Mutating a minibinder against a Mucilaginibacter tetratricopeptide repeat protein

The surface covered by this 87-residue minibinder runs across a series of helices and their connecting loops, with a small strand region alongside, and mixes aromatic, aliphatic and polar side chains. It belongs to a tetratricopeptide repeat-containing protein from Mucilaginibacter, and the sequence used may be just one domain. All structures and outcomes here come from computation, not measurement.

Target sequence: MTNSHPYELFAAASQLVQQQLLFDAMRQFMDITRLYPDHELADDALYNAGLCHFHMNSFKSAILIFRELIQNYPDATIYQDDNTREFGRTAAKAHYSIINCYLGLNEVEEAKAELAMLSNFEDAYVFSAMNETISYKNLGLIAIQTFEQLK

Starting binder, which serves as the first lead: KKRRRDDDDDDDDDDDDDDVEEIFENYAGFSSFARRLAKRLAKAIKDGVSEEMLKKVKKALEYFYAIMSFPTDRTPKYIQEKIKKYQ

Modelled complex:
Amino acid sequence: MTNSHPYELFAAASQLVQQQLLFDAMRQFMDITRLYPDHELADDALYNAGLCHFHMNSFKSAILIFRELIQNYPDATIYQDDNTREFGRTAAKAHYSIINCYLGLNEVEEAKAELAMLSNFEDAYVFSAMNETISYKNLGLIAIQTFEQLK
Amino acid sequence: KKRRRDDDDDDDDDDDDDDVEEIFENYAGFSSFARRLAKRLAKAIKDGVSEEMLKKVKKALEYFYAIMSFPTDRTPKYIQEKIKKYQ
């Protein structure tokens, strides 16, 4: 039990992602959150576990993970560094990710219901390549509209 | 020898839809969901999608890949510095 242990686990899980071992990576990210639920990495690890499920097309499992994040880490913020283009609470990103999971399941009405939750996150946004901002709510709206129009 | 999968090769790669292909190649990792959306877009272009719709879809795909991909450098710098600090 050292202060470096959750960071070591996170680095190892990230290497598993790079090796395309997504199921193993998912389990290790989940372990970080389970072993260190109050650590600064807990919400990031949980988000990455959900993202592993998303990339494995396990959309229902991804939704469950993202909802756990929203419930247990409602005020956690997206990690910031010099290159960060995403701002606000990680829960907003989780809602956006759930929308994409529902679209992957072809469940458009459920995606629309999830979009309504992003009205509580108008302070969460992304910078475009042109340095314009777009809220996660508008990103969710665009994702749903695009999916419906290409159908 | 040409692989018979679903005969989609006749709607694609030699045309002016390289902007969609570039978007996919500029972001790490594709999900099968992203690949299905790309197929739907290729079909829509073949069926005559408007320029306004195409611009909207390209924007949506760019944000989708930026947010839903694993960034290759998300972990190494910050995590490695913390490992060193606490050893």

1. I67D, in the binder's third helix, ranks worse than the starting design and is set aside. Ile67 rests against target Lys93, Tyr96 and Tyr136. With aspartate the binder cannot be placed reliably, so its new contacts are unknown. A short, charged side chain is probably a poor substitute for hydrocarbon beside two aromatic rings, even with a lysine nearby.

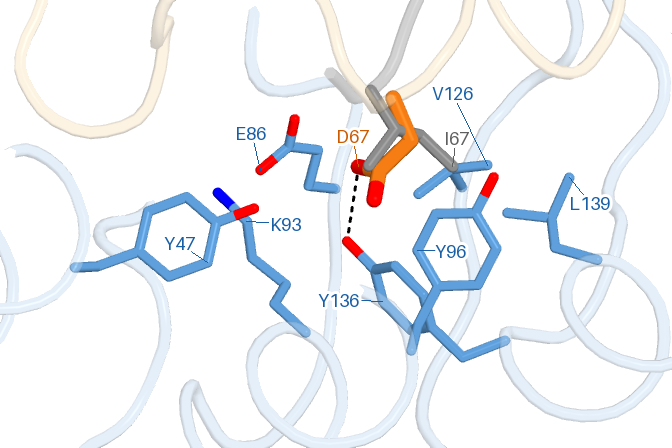
I67D near target Lys93, Tyr96 and Tyr136, with the old side chain gray, the new one orange and target residues blue. Each close-up shows one of several predicted models, with close polar atoms joined by dashes; the text follows the consensus of the predictions, so the two can differ.

2. K56I, also in the third helix, leaves predicted binding about the same and is not kept. Lys56 only grazes target Gln145, Thr146 and Gln149, and isoleucine grazes Thr146 alone. With so little contact either way, there seems little to gain or lose.

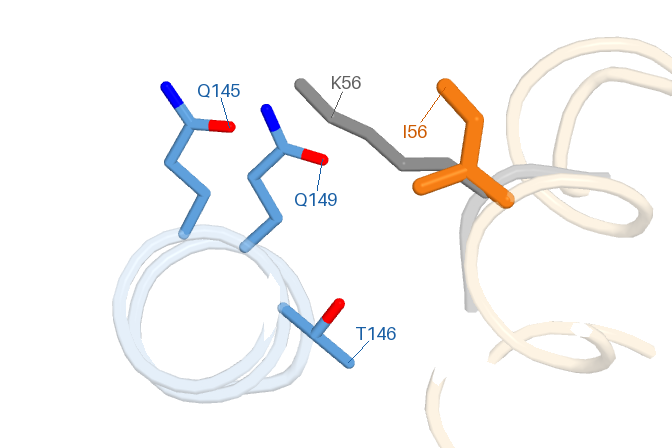
K56I beside target Gln145, Thr146 and Gln149.

3. Y63L, on the same helix, ranks about level with the current lead, which stays. Tyr63 spreads over target Val126, Ser128, Ile134 and Leu139, whereas leucine reaches only Ile134 and Leu139. Binder Lys82 also loses its salt bridge to target Glu40. A medium-sized hydrophobic side chain appears sufficient for this mostly nonpolar patch.

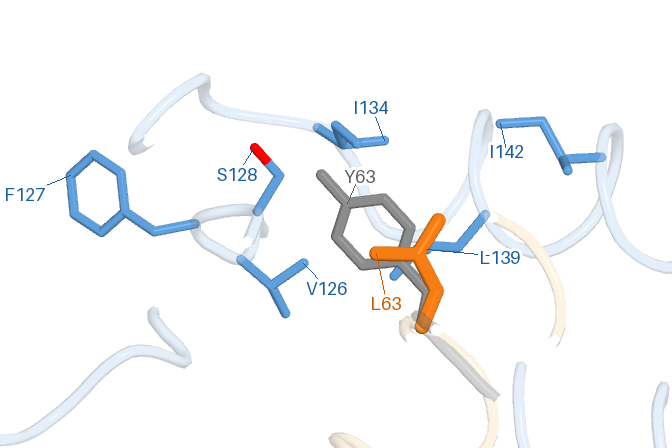
Y63L with target Val126, Ser128, Ile134 and Leu139.

4. R40G, in the second helix, is predicted to boost binding and gives a new lead. Arg40 lies against target Phe147, while glycine merely brushes target Leu150. Removing a long, charged side chain from a hydrophobic spot may help, but glycine usually destabilizes helices, and the contacts alone do not explain the gain.

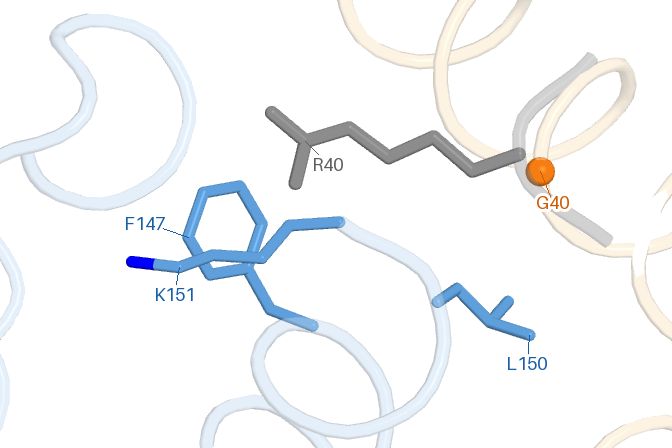
R40G near target Phe147, Leu150 and Lys151.

5. M68L, in the loop after the third helix, ranks far worse and is dropped. Met68 sits among target Leu51, Phe54, Tyr96 and Ser97, its backbone hydrogen-bonded to His55. Leucine keeps all of this and adds target Asn100, but binder Arg36 loses its hydrogen bond to the backbone of target Gly104. These changes hardly account for so large a fall; perhaps branched leucine fits less comfortably than flexible methionine.

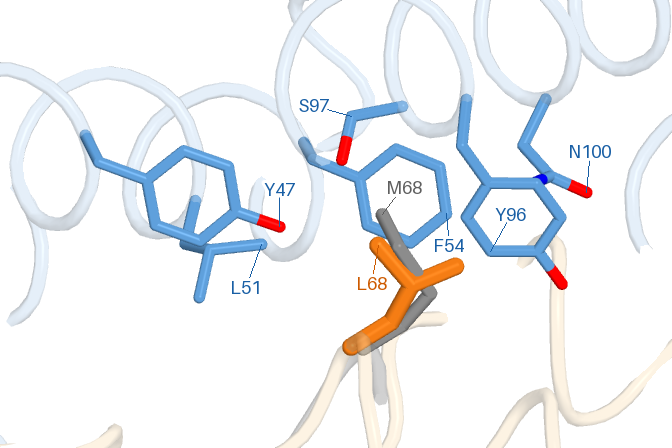
M68L among target Leu51, Phe54, Tyr96, Ser97 and Asn100.

6. With Y63A, the design is expected to be a weaker binder, so tyrosine stays. In the current lead it covers target Val126, Ile134 and Leu139, of which alanine retains only Leu139. Binder Phe33 gains contact with target Asn100, apparently without compensating. Since leucine is tolerated here, the position seems to need hydrophobic bulk more than an aromatic ring.

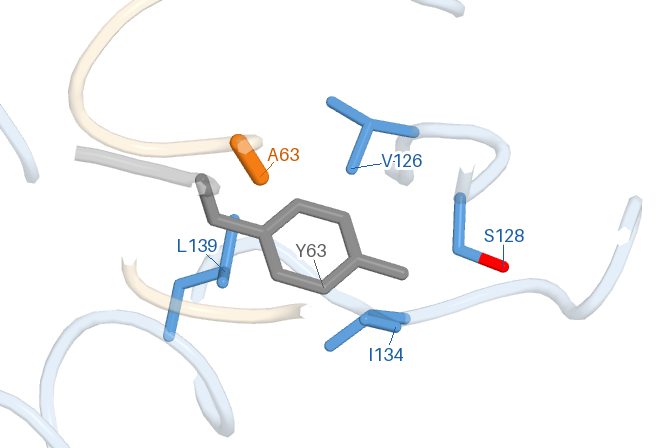
Y63A with target Val126, Ile134 and Leu139.

7. S31N, in the loop before the second helix, makes the design more likely to bind, by the model, and is carried forward. Ser31 only skims target Phe54, His55, Asn57 and Phe59. Asparagine settles against Phe54 and His55 and hydrogen-bonds to the Phe54 backbone, while binder Phe33 picks up target Asn100. The longer amide plausibly spans a gap that serine cannot.

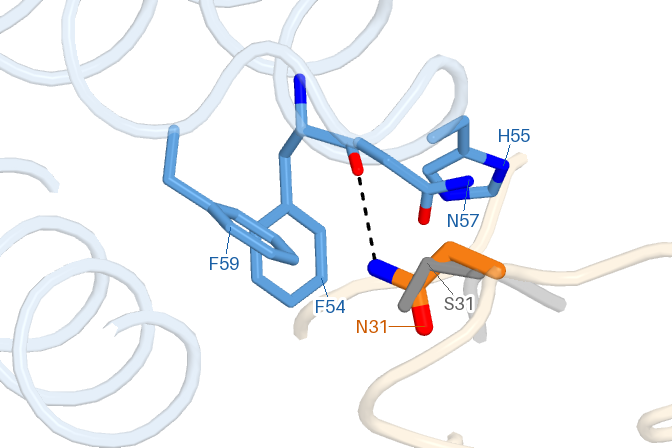
S31N beside target Phe54, His55, Asn57 and Phe59.

8. S32L, at the start of the second helix, makes little difference to the ranking and is not adopted. Ser32 hydrogen-bonds to target Asn57 through both backbone and side chain. Leucine keeps the backbone bond and replaces the other with packing, which looks like an even trade.

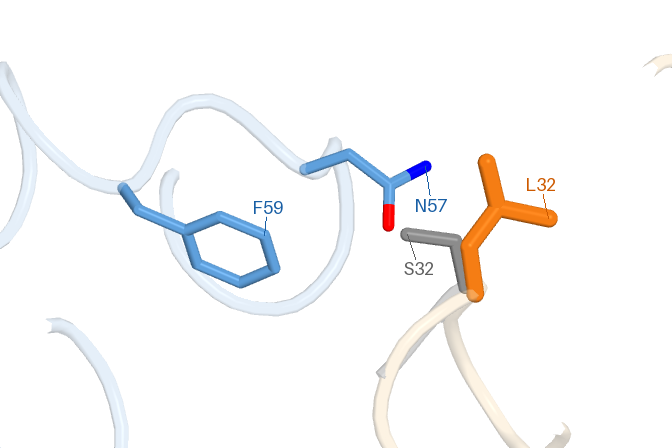
S32L next to target Asn57 and Phe59.

9. The second-helix mutation L41Y ranks better and joins the current lead. Leucine and tyrosine both make only glancing contact with target Leu150, so local contacts offer no explanation. Elsewhere, binder Thr72 now meets target Tyr47 and hydrogen-bonds to Asn48, while binder Asp73 comes near the like-charged target Asp44. The benefit may come indirectly, from a shift in how the binder sits.

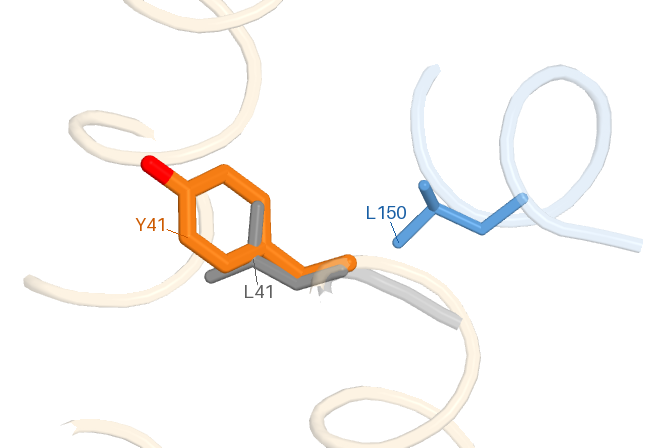
L41Y near target Leu150.

10. F30Q, in the first helix, is predicted to diminish binding and is discarded. Phe30 lies against target Phe54 and His55; glutamine leaves them to hydrogen-bond with target Gln20. Binder Lys82 gains a salt bridge to target Glu40 and binder Asp73 is no longer close to target Asp44, but binder Thr72 loses its new contacts. The polar gains apparently cannot offset the lost aromatic packing and loop contacts.

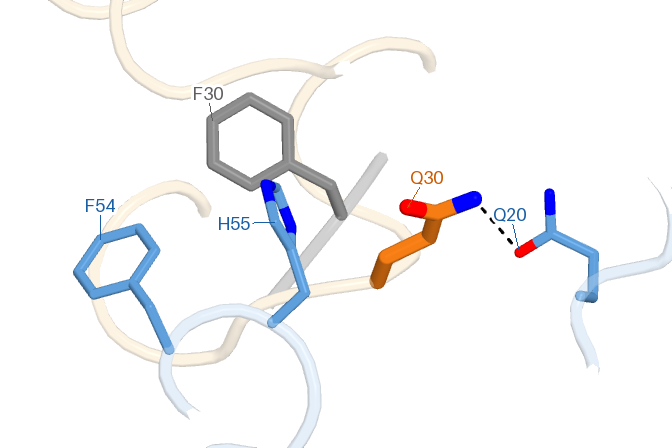
F30Q with target Gln20, Phe54 and His55.

11. After I67V, predicted binding is essentially unchanged, and the current lead keeps isoleucine. Both side chains press against target Lys93 and Tyr96, and the variant adds a hydrogen bond from the backbone of binder Phe30 to target His55. Set beside I67D, this suggests that nonpolar character matters more here than exact length.

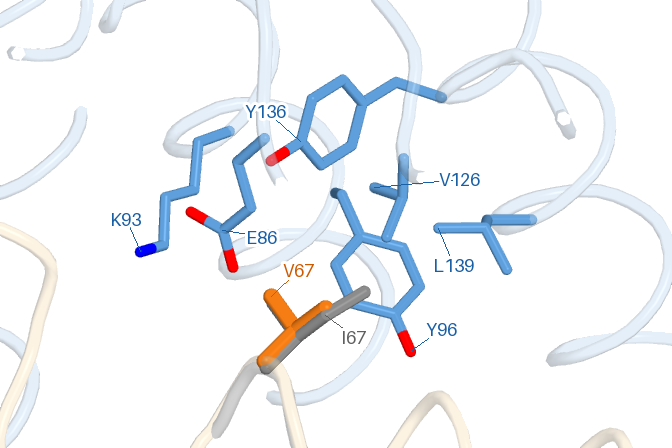
I67V near target Lys93, Tyr96 and Tyr136.

12. N31Y yields what is expected to be a far weaker binder, so asparagine remains. Tyrosine still touches target Phe54 and His55, but exchanges the hydrogen bond to the Phe54 backbone for one to His55. Binder Phe30 and Phe33 both lose target Phe54, and binder Ser32 loses its backbone bond to target Asn57. The large ring probably pries its neighbors away from the surface.

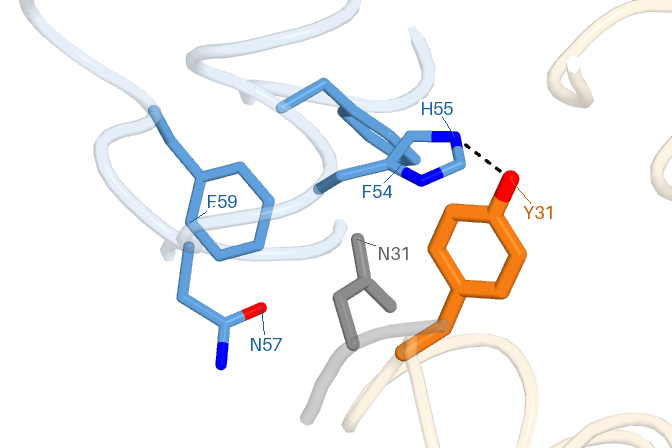
N31Y beside target Phe54, His55, Asn57 and Phe59.

13. F64M, in the third helix, ranks better and is kept. Methionine preserves the packing against target Phe54 and Asn100 and adds a backbone hydrogen bond to target Tyr96. Binder Lys56, Ile67 and Met68 gain contacts with target Gln145, Tyr136 and Asn100, respectively. Against that, binder Phe33 loses target Phe54 and Phe59, and binder Ala60 loses target Ile142. A slimmer, more flexible side chain may let the helix seat more snugly.

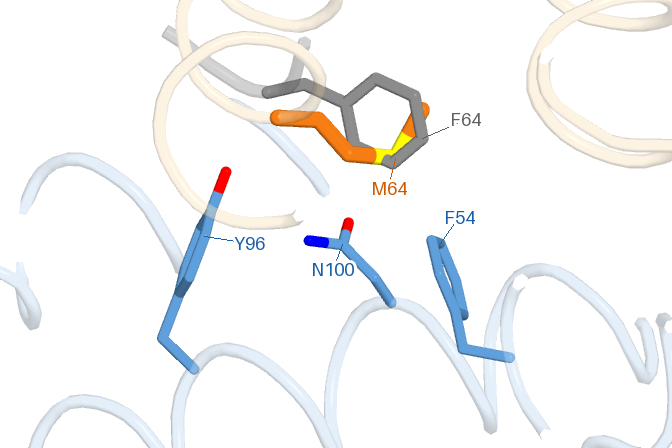
F64M among target Phe54, Tyr96 and Asn100.

14. By the model, the fourth-helix variant Y78I is less likely to bind, and it is not retained. Tyr78 leans on target Tyr79 and hydrogen-bonds to target Glu40, whereas isoleucine can supply only the packing. Binder Lys56 also loses its bond to target Gln145, and binder Thr72 parts from target Tyr47 and Asn48. The missing hydroxyl is therefore a plausible cause, though perhaps not the only one.

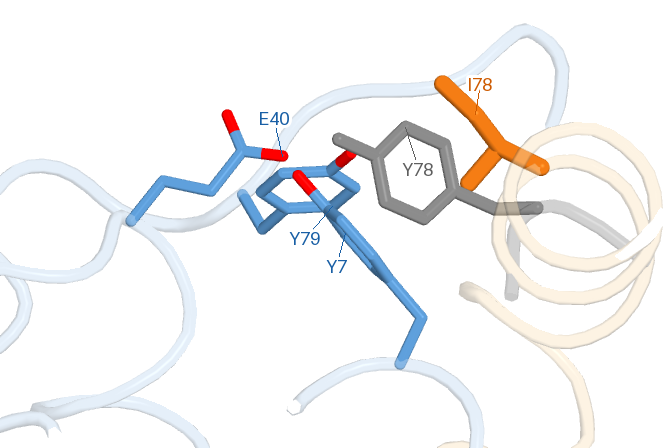
Y78I with target Tyr7, Glu40 and Tyr79.

15. V49I, in the loop between the second and third helices, ranks about the same, leaving the current lead in place. The extra carbon turns a light touch on target Gln149 into real packing, but contact with this polar side chain seems to be worth little.

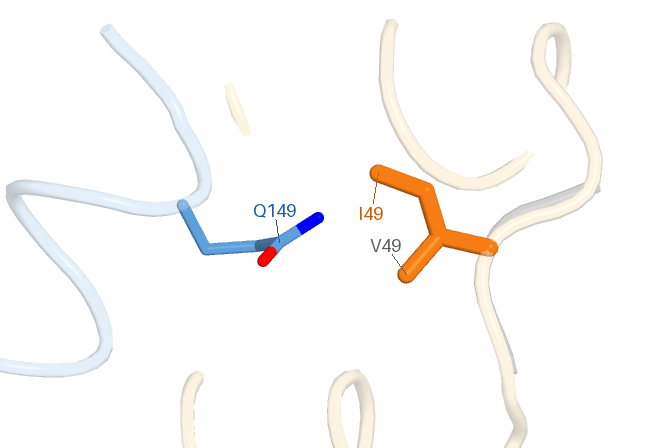
V49I next to target Gln149.

16. D73K, in the loop before the fourth helix, is predicted to diminish binding and is left out. Although Asp73 lies near the like-charged target Asp44, it also nestles against target Ile78 and Tyr79 and hydrogen-bonds to the Tyr79 backbone. Lysine finds no lasting contact. Binder Thr72 loses target Tyr47 and Asn48, and binder Arg74 loses its packing against Asp44. Aspartate's role in positioning this loop probably outweighs any repulsion.

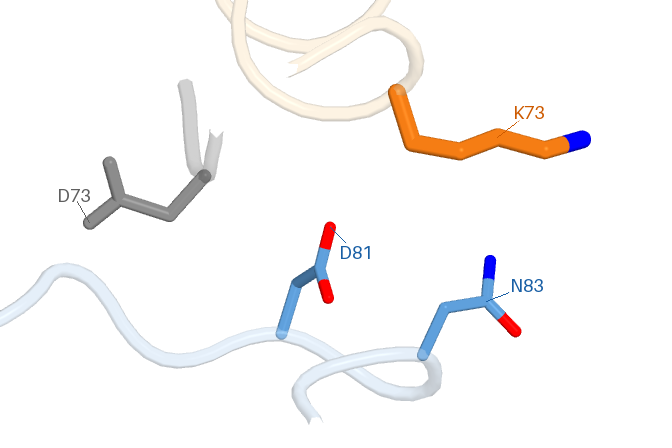
D73K near target Asp81 and Asn83, with the old binder superimposed on the new pose.

The best design overall carries S31N+R40G+L41Y+F64M. It ranks far better than the start, and its interface is predicted with confidence.

Final sequence: KKRRRDDDDDDDDDDDDDDVEEIFENYAGFNSFARRLAKGYAKAIKDGVSEEMLKKVKKALEYMYAIMSFPTDRTPKYIQEKIKKYQ

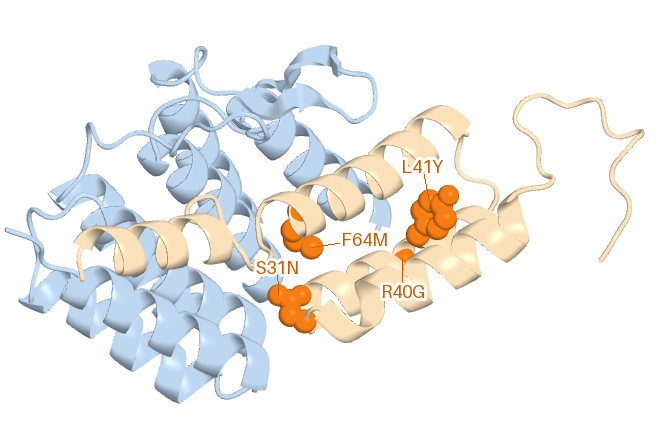
The whole final complex, with the target pale blue, the binder pale orange and the side chains that differ from the start as orange spheres.

The predictions favor a binder that covers the region around target Phe54, His55 and Tyr96 with well-fitted hydrophobic side chains: an aromatic ring at binder position 30, methionines at 64 and 68, and isoleucine or valine at 67. Binder position 63 needs tyrosine or leucine for the patch at target Ile134 and Leu139. Binder Phe33, Phe70, Arg74, Ile79, Ile83 and Tyr86 also support the modelled interface, though no variant tests them.

Among polar contacts, the predictions favor binder Asn31 and Asp73, which hydrogen-bond to the target backbone, and binder Tyr78, which reaches target Glu40. They also prefer Gly40 and Tyr41 in the binder, for less clear reasons. The binder changes they argue against are glutamine at 30, a bulky ring at 31, a very small side chain at 63, aspartate at 67, charge reversal at 73, isoleucine at 78, and even the seemingly conservative leucine at 68.